# Mutating an antibody Fv against a RelE/ParE family toxin

The starting design was an antibody Fv set against a Bacteroidota type II toxin of the RelE/ParE family, or possibly one domain of it. All structures here are predicted, and every verdict on binding was computed from them rather than measured.

Target: MPVNVIYNKKFLKDLALLPSKQRIKVEKLVFQEIPAYEHLSEIKNLKKLQGYELYFRIRVGDYRIGLKIENQNLVFERILHRKDIYNLFP

Starting design: VH: QVQLQESGPGLVKPSETLSVTCTVSGGSSSARYSYWGWIRQPPGKGLEWIGSILSREKPKYNPSLKSRVTISVDTSKNQFSLKLSSVTAADTAVYYCARIDIDLSDNEDDYVNFNFDHWGQGTLVTVSS VL: DIQMTQSPSTLSASVGDSVTITCRASQSILDFLAWYQQKPGKAPKLLIYKASTLESGVPSRFSGSGSGTEFTLTISSLQPDDFATYYCQQYLFYPFTFGQGTKLEIK

Predicted starting complex, target first:
Amino acid sequence: MPVNVIYNKKFLKDLALLPSKQRIKVEKLVFQEIPAYEHLSEIKNLKKLQGYELYFRIRVGDYRIGLKIENQNLVFERILHRKDIYNLFP
Amino acid sequence: QVQLQESGPGLVKPSETLSVTCTVSGGSSSARYSYWGWIRQPPGKGLEWIGSILSREKPKYNPSLKSRVTISVDTSKNQFSLKLSSVTAADTAVYYCARIDIDLSDNEDDYVNFNFDHWGQGTLVTVSS
Amino acid sequence: DIQMTQSPSTLSASVGDSVTITCRASQSILDFLAWYQQKPGKAPKLLIYKASTLESGVPSRFSGSGSGTEFTLTISSLQPDDFATYYCQQYLFYPFTFGQGTKLEIK
Repeated sequence: MPVNVIYNKKFLKDLALLPSKQRIKVEKLVFQEIPAYEHLSEIKNLKKLQGYELYFRIRVGDYRIGLKIENQNLVFERILHRKDIYNLFP
Repeated sequence: QVQLQESGPGLVKPSETLSVTCTVSGGSSSARYSYWGWIRQPPGKGLEWIGSILSREKPKYNPSLKSRVTISVDTSKNQFSLKLSSVTAADTAVYYCARIDIDLSDNEDDYVNFNFDHWGQGTLVTVSS
Repeated sequence: DIQMTQSPSTLSASVGDSVTITCRASQSILDFLAWYQQKPGKAPKLLIYKASTLESGVPSRFSGSGSGTEFTLTISSLQPDDFATYYCQQYLFYPFTFGQGTKLEIK
């Protein structure tokens, strides 16, 4: 079953502030690649956050995409530097 | 402030390609992300979503039309285009372009809403011999 | 595809009445539902998004409610300007789909 992709406004704000090279890479990943996937297992570098049932992150270089996955809804919540994400997300 | 205007051929013969262009005018938008769509309405019938594009990503198409439809953006001309190939009388409709600018000015923990708040006036395309 | 079903298909009412239009989704769309108003020869106009959030400039006599699969648009104290066709739209699942419309006619 294809996942349903939802974007938090905070996620798009975070994305807009990324350095250009990383922003383009993340935009392709979250707007083109992931929404076309049939299964969550196709998402590379996806890890569940320790201590949370529904929260995950995707590693993209020095950045981490914070997301919530509930049922078939994949919600892009934040993009933070690796040193910040575990303090600020969720 | 932003104005959308469709222009199209009025009449297209069966089996040919229908082409409609949406021209964006008015004030400038500072939104980094805009969602653009094509919607059609056959005479006396309801609305059908044809396809959409977010911020110049690959278009998403209605599966019922996917093999026949192409959506493209020309940023140098501020134009958003639709092509529908191999048309029949069933493709006779008013064709609307529509859009929403994604407002990132607030800090609300809120989801992006891909509803359309700006519409062109529509252009009728008739498929007839 | 998510089928959106509106009821009634046609509704007759008088100025000053309150009316309710229902929209049902074939599976849960959470609150990702919009309502549009369309007058003859004109493009649709957004009234409500996120099931219940009123678009800027829309009169407060319009209200929306619901989540999941069942949604309503209520128009209180109908004005002459409110006689039009109303469409719901889901925007959670690809492809986005509209209800078949509800025509609100003057009695």

Heavy and light chain residues carry the prefixes H: and L:, and unprefixed residues belong to the target. Numbering is sequential along each chain.

CDR-H3 ran along the target strand bearing Ile6 and Tyr7, making backbone hydrogen bonds to Tyr7 and Lys9, and reached the helix bearing Leu12 and Lys13. CDR-H1 and CDR-H2 covered the helical surface from Leu15 to Gln32, while the light chain touched Asn4 and Ile6. This design was the first running best.

Step 1. H:D106E/H:Y111H lowered predicted affinity. H:Asp106 had formed a salt bridge with Lys9, and H:Tyr111 had rested on Ile6, Asn8 and Val75. The variant could not be placed reliably. Glutamate lengthens the acid's reach and histidine offers less hydrophobic surface, so either might have been responsible.

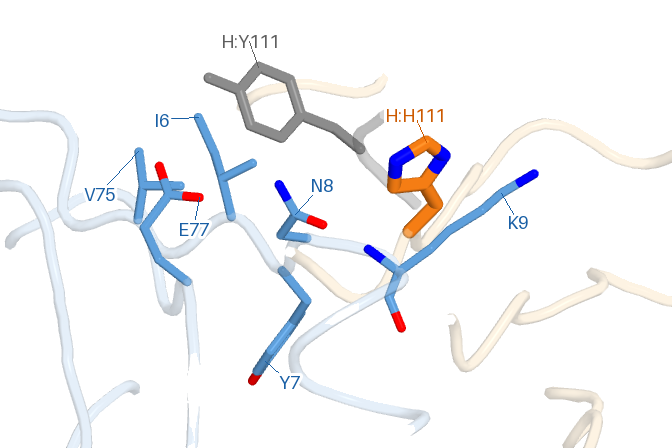
H:Y111H near Ile6, Asn8 and Val75, overlaid on the earlier pose, with the old side chain gray, the new one orange and target residues blue. In every panel, a dashed line is a polar contact in that particular model; the discussion ignores those that don't recur across predictions.

Step 2. Predicted affinity was lower with H:N107W/H:Y111L. A bulky indole replaced the amide that hydrogen-bonded to Lys13, and leucine removed the ring lying over Ile6 and Val75. No dependable pose emerged to show which mattered.

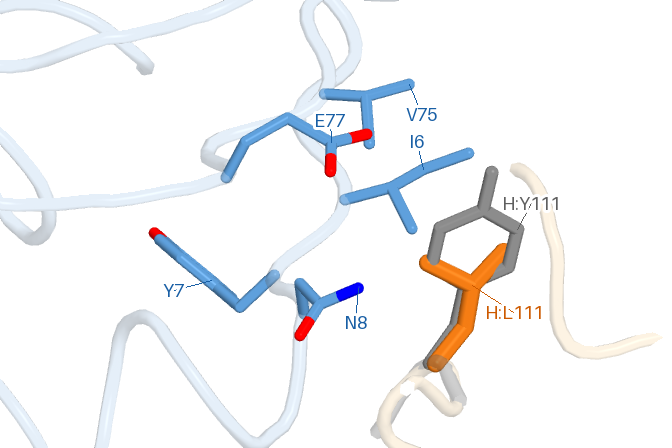
H:Y111L beside Ile6, Asn8 and Val75.

Step 3. H:Y33L gave lower predicted affinity. In CDR-H1, H:Tyr33 had spanned Leu12, Leu15 and Phe31 while hydrogen-bonding to Glu27, but leucine kept only the Leu12 contact. Hydrophobicity alone apparently could not replace the ring's reach and its hydroxyl.

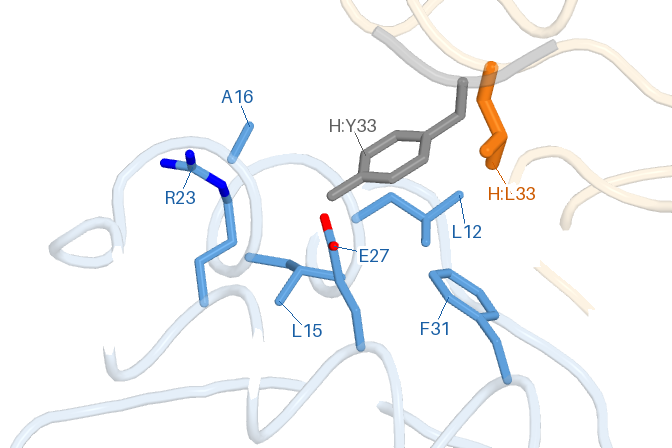
H:Y33L among Leu12, Leu15, Glu27 and Phe31.

Step 4. With H:Y33R, predicted affinity was much lower. Arginine could in principle pair with Glu27, but the model settled on no trustworthy arrangement. A charge was probably ill suited to the nonpolar patch that tyrosine had covered.

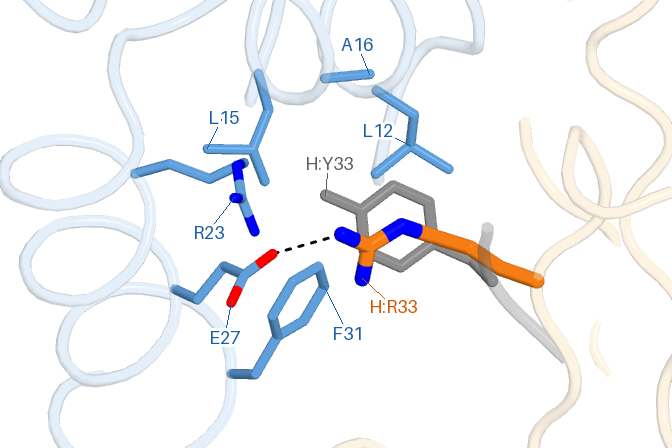
H:Y33R with Leu12, Leu15, Glu27 and Phe31.

Step 5. H:Y33K sent predicted affinity much lower, and the pose was again uncertain. Both cations fared worse than leucine, suggesting that this position needed to cover Leu12, Leu15 and Phe31 more than it needed to complement Glu27.

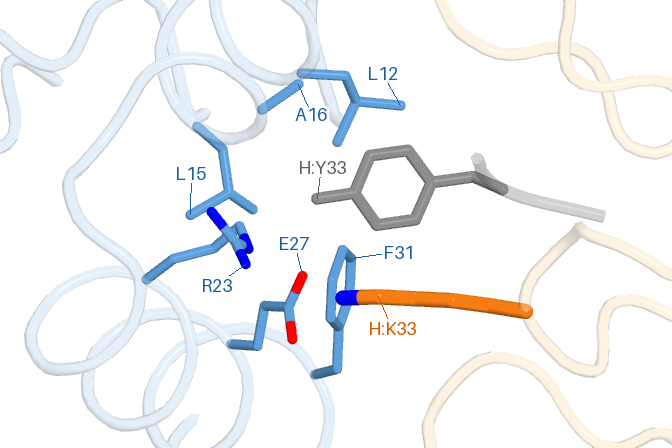
H:Y33K overlaid on the earlier pose, near Leu12, Glu27 and Phe31.

Step 6. The pair H:R32N/L:L92N had lower predicted affinity. H:Arg32 had lain against Ala16 and the like-charged Arg23, and L:Leu92 against Ile6. Small polar amides may have given up useful packing at either site, though no reliable pose was available to check.

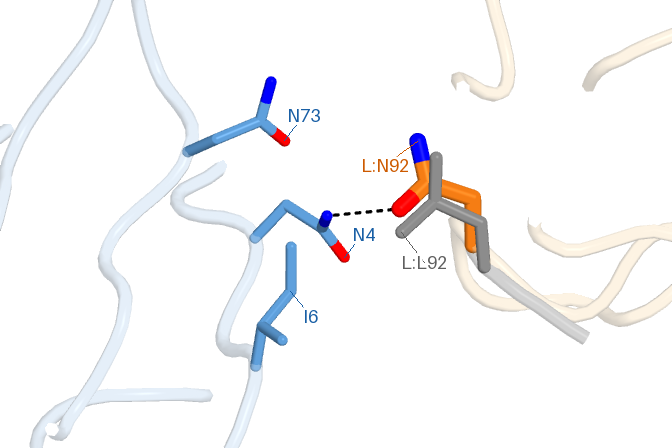
L:L92N near Asn4, Ile6 and Asn73.

Step 7. Predicted affinity fell far lower with H:L104F/H:Y111F, which had no convincing placement. H:Leu104 had fitted among Lys9, Leu12 and Lys13, where a rigid ring might be too bulky. Position 111 lost only its hydroxyl, but the two effects could not be separated.

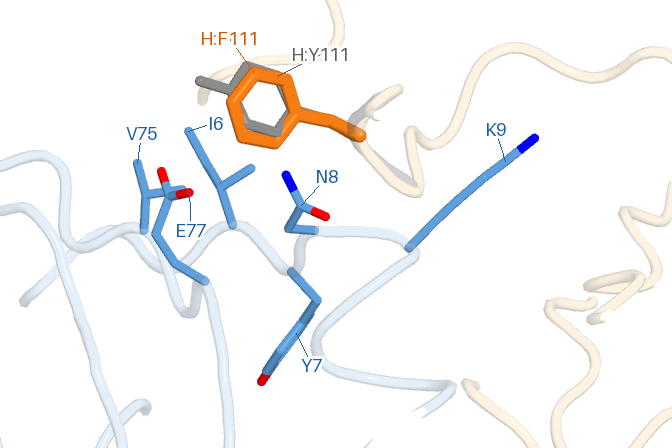
H:Y111F near Ile6, Asn8, Val75 and Glu77.

Step 8. H:R32F raised predicted affinity and became the running best. Phenylalanine kept the packing against Ala16 and Arg23 without placing one positive charge beside another, which plausibly explains the gain. Elsewhere, H:Lys60 acquired a hydrogen bond to the Phe31 backbone and H:Val112 reached Lys9, while H:Ile102 left Leu12.

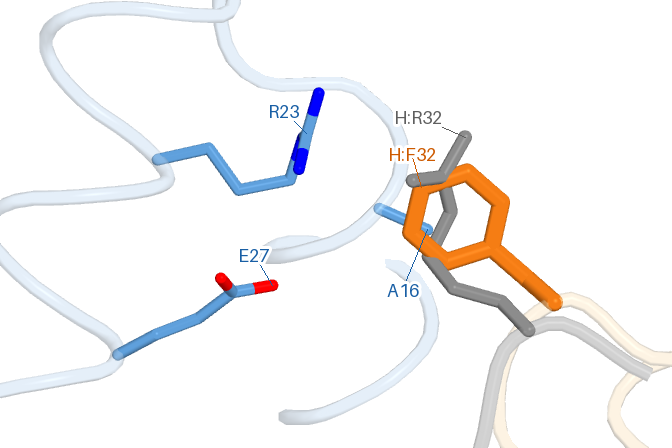
H:R32F beside Ala16, Arg23 and Glu27.

Step 9. For H:D103N, predicted affinity was lower. This CDR-H3 aspartate had only grazed Lys9, and asparagine only grazed Lys13. H:Lys58 lost Gln32 and H:Lys60 lost its bond to Phe31, although new hydrogen bonds formed to Glu77 and Asn4. The acid may have supported the loop or complemented the lysine-rich helix, but the contacts leave the cause unclear.

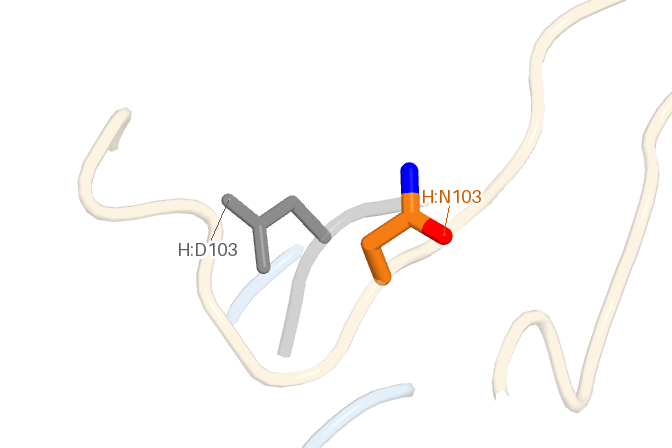
H:D103N, with the old binder overlaid on the new pose and no target residue near enough to draw.

Step 10. H:L104K led to lower predicted affinity. Leucine had packed against Lys9 and Leu12, whereas lysine found no stable partner, perhaps repelled by the helix's own lysines. The binder shifted, bringing H:Ile102 onto Lys9 and Leu12 but breaking the hydrogen bonds from H:Asn107 to Lys13 and from H:Lys60 to Phe31.

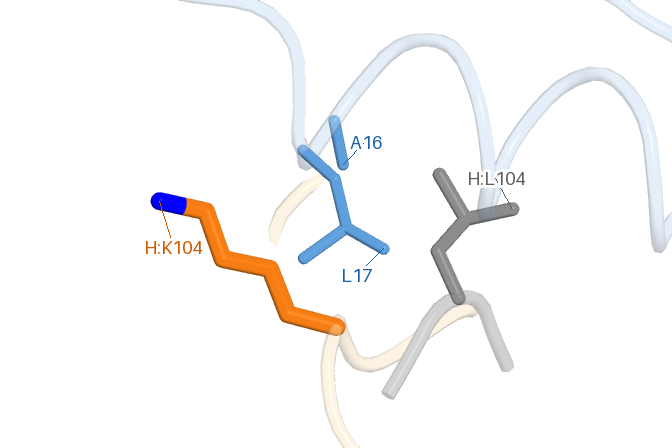
H:L104K near Ala16 and Leu17, with the old binder overlaid on the new pose.

Step 11. Predicted affinity was higher with L:F93R, which joined H:R32F in the running best. In CDR-L3, phenylalanine had simply leaned on Asn4. Arginine hydrogen-bonded to that residue and packed against Pro2, so a long side chain with a polar tip seemed better matched to the target's N-terminal segment.

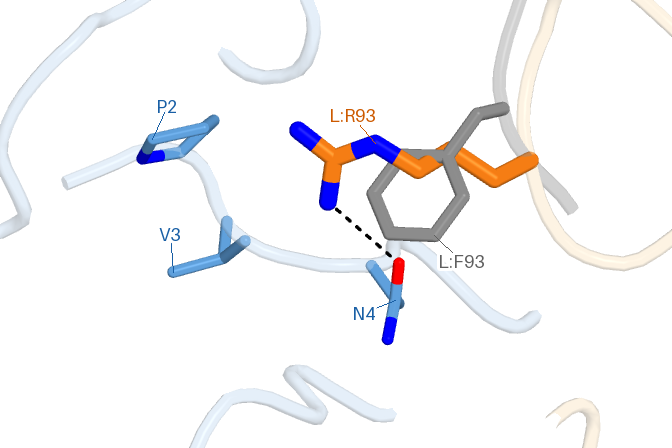
L:F93R alongside Pro2, Val3 and Asn4.

Step 12. H:K58T left predicted affinity about the same and was not kept. Threonine preserved this CDR-H2 position's packing against Gln32 and added a hydrogen bond to it. Such a bond can yield little when it merely replaces bonds to water.

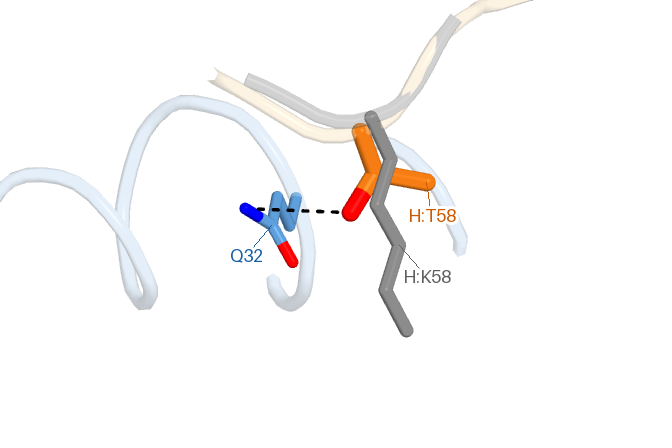
H:K58T next to Gln32.

Step 13. H:Y35L/L:Y94F brought higher predicted affinity, and both mutations entered the running best. Neither position touched the target consistently, before or after. However, H:Arg56 gained a salt bridge with Glu27, while also approaching the like-charged Arg23. The pair may have adjusted how the loops sat, but neither mutation can be credited alone.

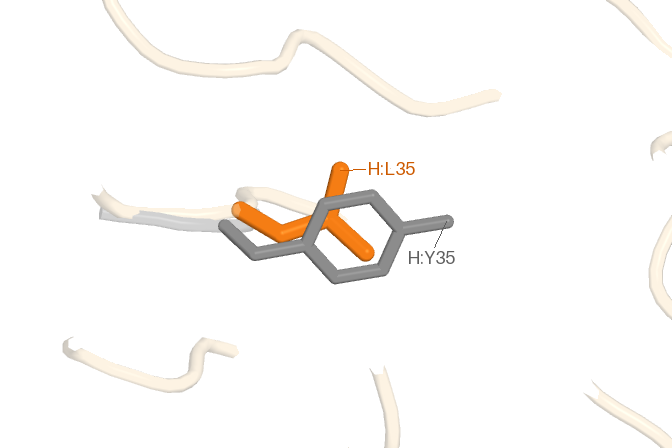
H:Y35L, with no target residue near enough to draw.

Step 14. Predicted affinity was essentially unchanged by L:L92I, so leucine stayed. It had touched both Asn4 and Ile6, while isoleucine touched only Asn4. This position's contact with Ile6 therefore appeared dispensable, perhaps because H:Tyr111 and L:Phe32 also covered that residue.

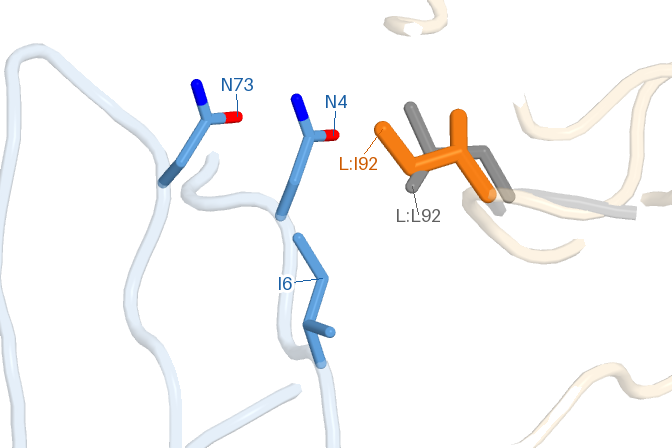
L:L92I near Asn4, Ile6 and Asn73.

Step 15. Combining H:K58T/L:L92I left predicted affinity level with the running best, and the pair was set aside. H:Thr58 packed against Gln32, this time without the hydrogen bond, and L:Ile92 again reached Asn4 but not Ile6. Two neutral mutations remained neutral together.

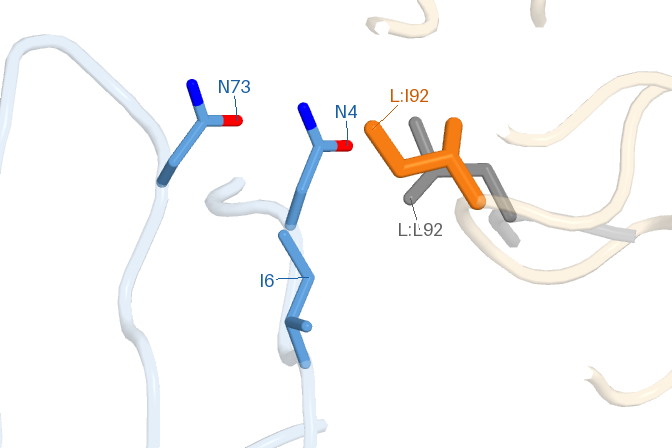
L:L92I in the double variant, with Asn4, Ile6 and Asn73.

Step 16. With H:F32Q/H:L104Y, predicted affinity was much lower. Glutamine kept the Ala16 contact but lost Arg23. Tyrosine gave up leucine's packing on Lys9, Leu12 and Lys13, lying instead against Ala16 and Leu17 with a backbone hydrogen bond to Lys13. H:Glu57 also switched its hydrogen bond from Gln32 to Tyr7. Lost packing at either mutated site could have contributed.

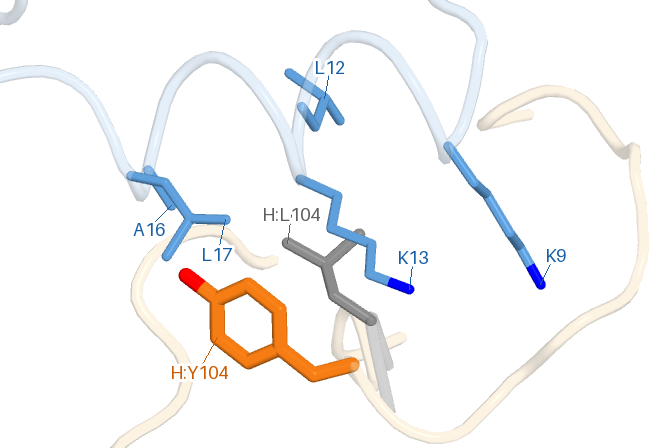
H:L104Y with Lys9, Leu12, Lys13, Ala16 and Leu17.

Step 17. H:F32W/H:Y111T produced much lower predicted affinity and no credible pose. Tryptophan enlarged the ring facing Ala16 and Arg23, and threonine removed the one covering Ile6 and Val75. Crowding at the first site or a gap at the second could explain the drop.

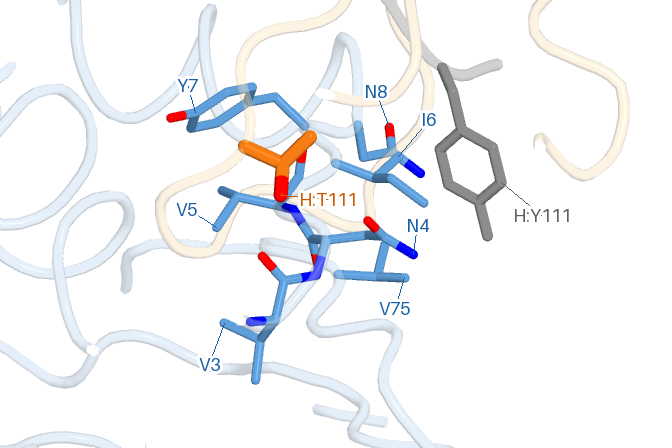
H:Y111T overlaid on the earlier pose, near Ile6, Asn8 and Val75.

The best design overall came from step 13 and carried H:R32F/H:Y35L/L:F93R/L:Y94F. Its predicted affinity was much higher than that of the start, and its interface was modelled with confidence.

Final design: VH: QVQLQESGPGLVKPSETLSVTCTVSGGSSSAFYSLWGWIRQPPGKGLEWIGSILSREKPKYNPSLKSRVTISVDTSKNQFSLKLSSVTAADTAVYYCARIDIDLSDNEDDYVNFNFDHWGQGTLVTVSS VL: DIQMTQSPSTLSASVGDSVTITCRASQSILDFLAWYQQKPGKAPKLLIYKASTLESGVPSRFSGSGSGTEFTLTISSLQPDDFATYYCQQYLRFPFTFGQGTKLEIK

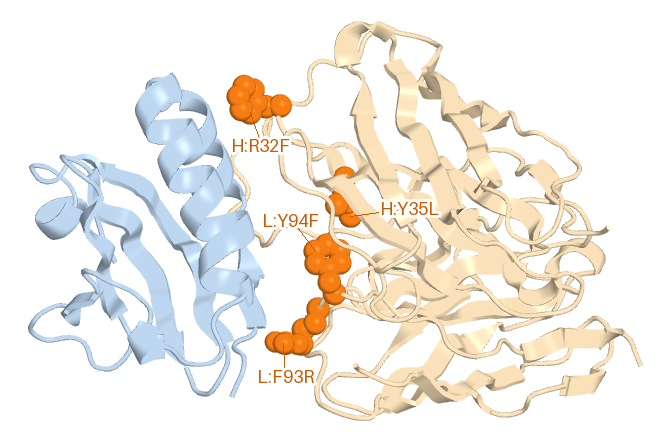
The final complex, with the target pale blue, the binder pale orange and side chains that differ from the start as orange spheres.

On the target's helices, the predictions favored tyrosine at H:33, covering Leu12, Leu15 and Phe31 while bonding to Glu27. They favored phenylalanine over arginine at H:32, facing Ala16 and Arg23, and leucine at H:104 against Leu12 and its neighboring lysines. Along the strand, the best design retained the backbone bonds from H:Asp110 and H:Val112, with H:Tyr111 over Ile6 and Val75. Every replacement of that tyrosine fared worse, though always alongside another mutation.

At the edge, the predictions favored arginine at L:93, reaching Pro2, Val3 and Asn4, and tolerated threonine at H:58 and isoleucine at L:92. Away from direct contact, they preferred H:Leu35 with L:Phe94, and aspartate over asparagine at H:103. They argued most clearly against positive charge at H:32, H:33 or H:104 and against shrinking H:Tyr33, and more tentatively, from paired mutations, against an aromatic ring at H:104.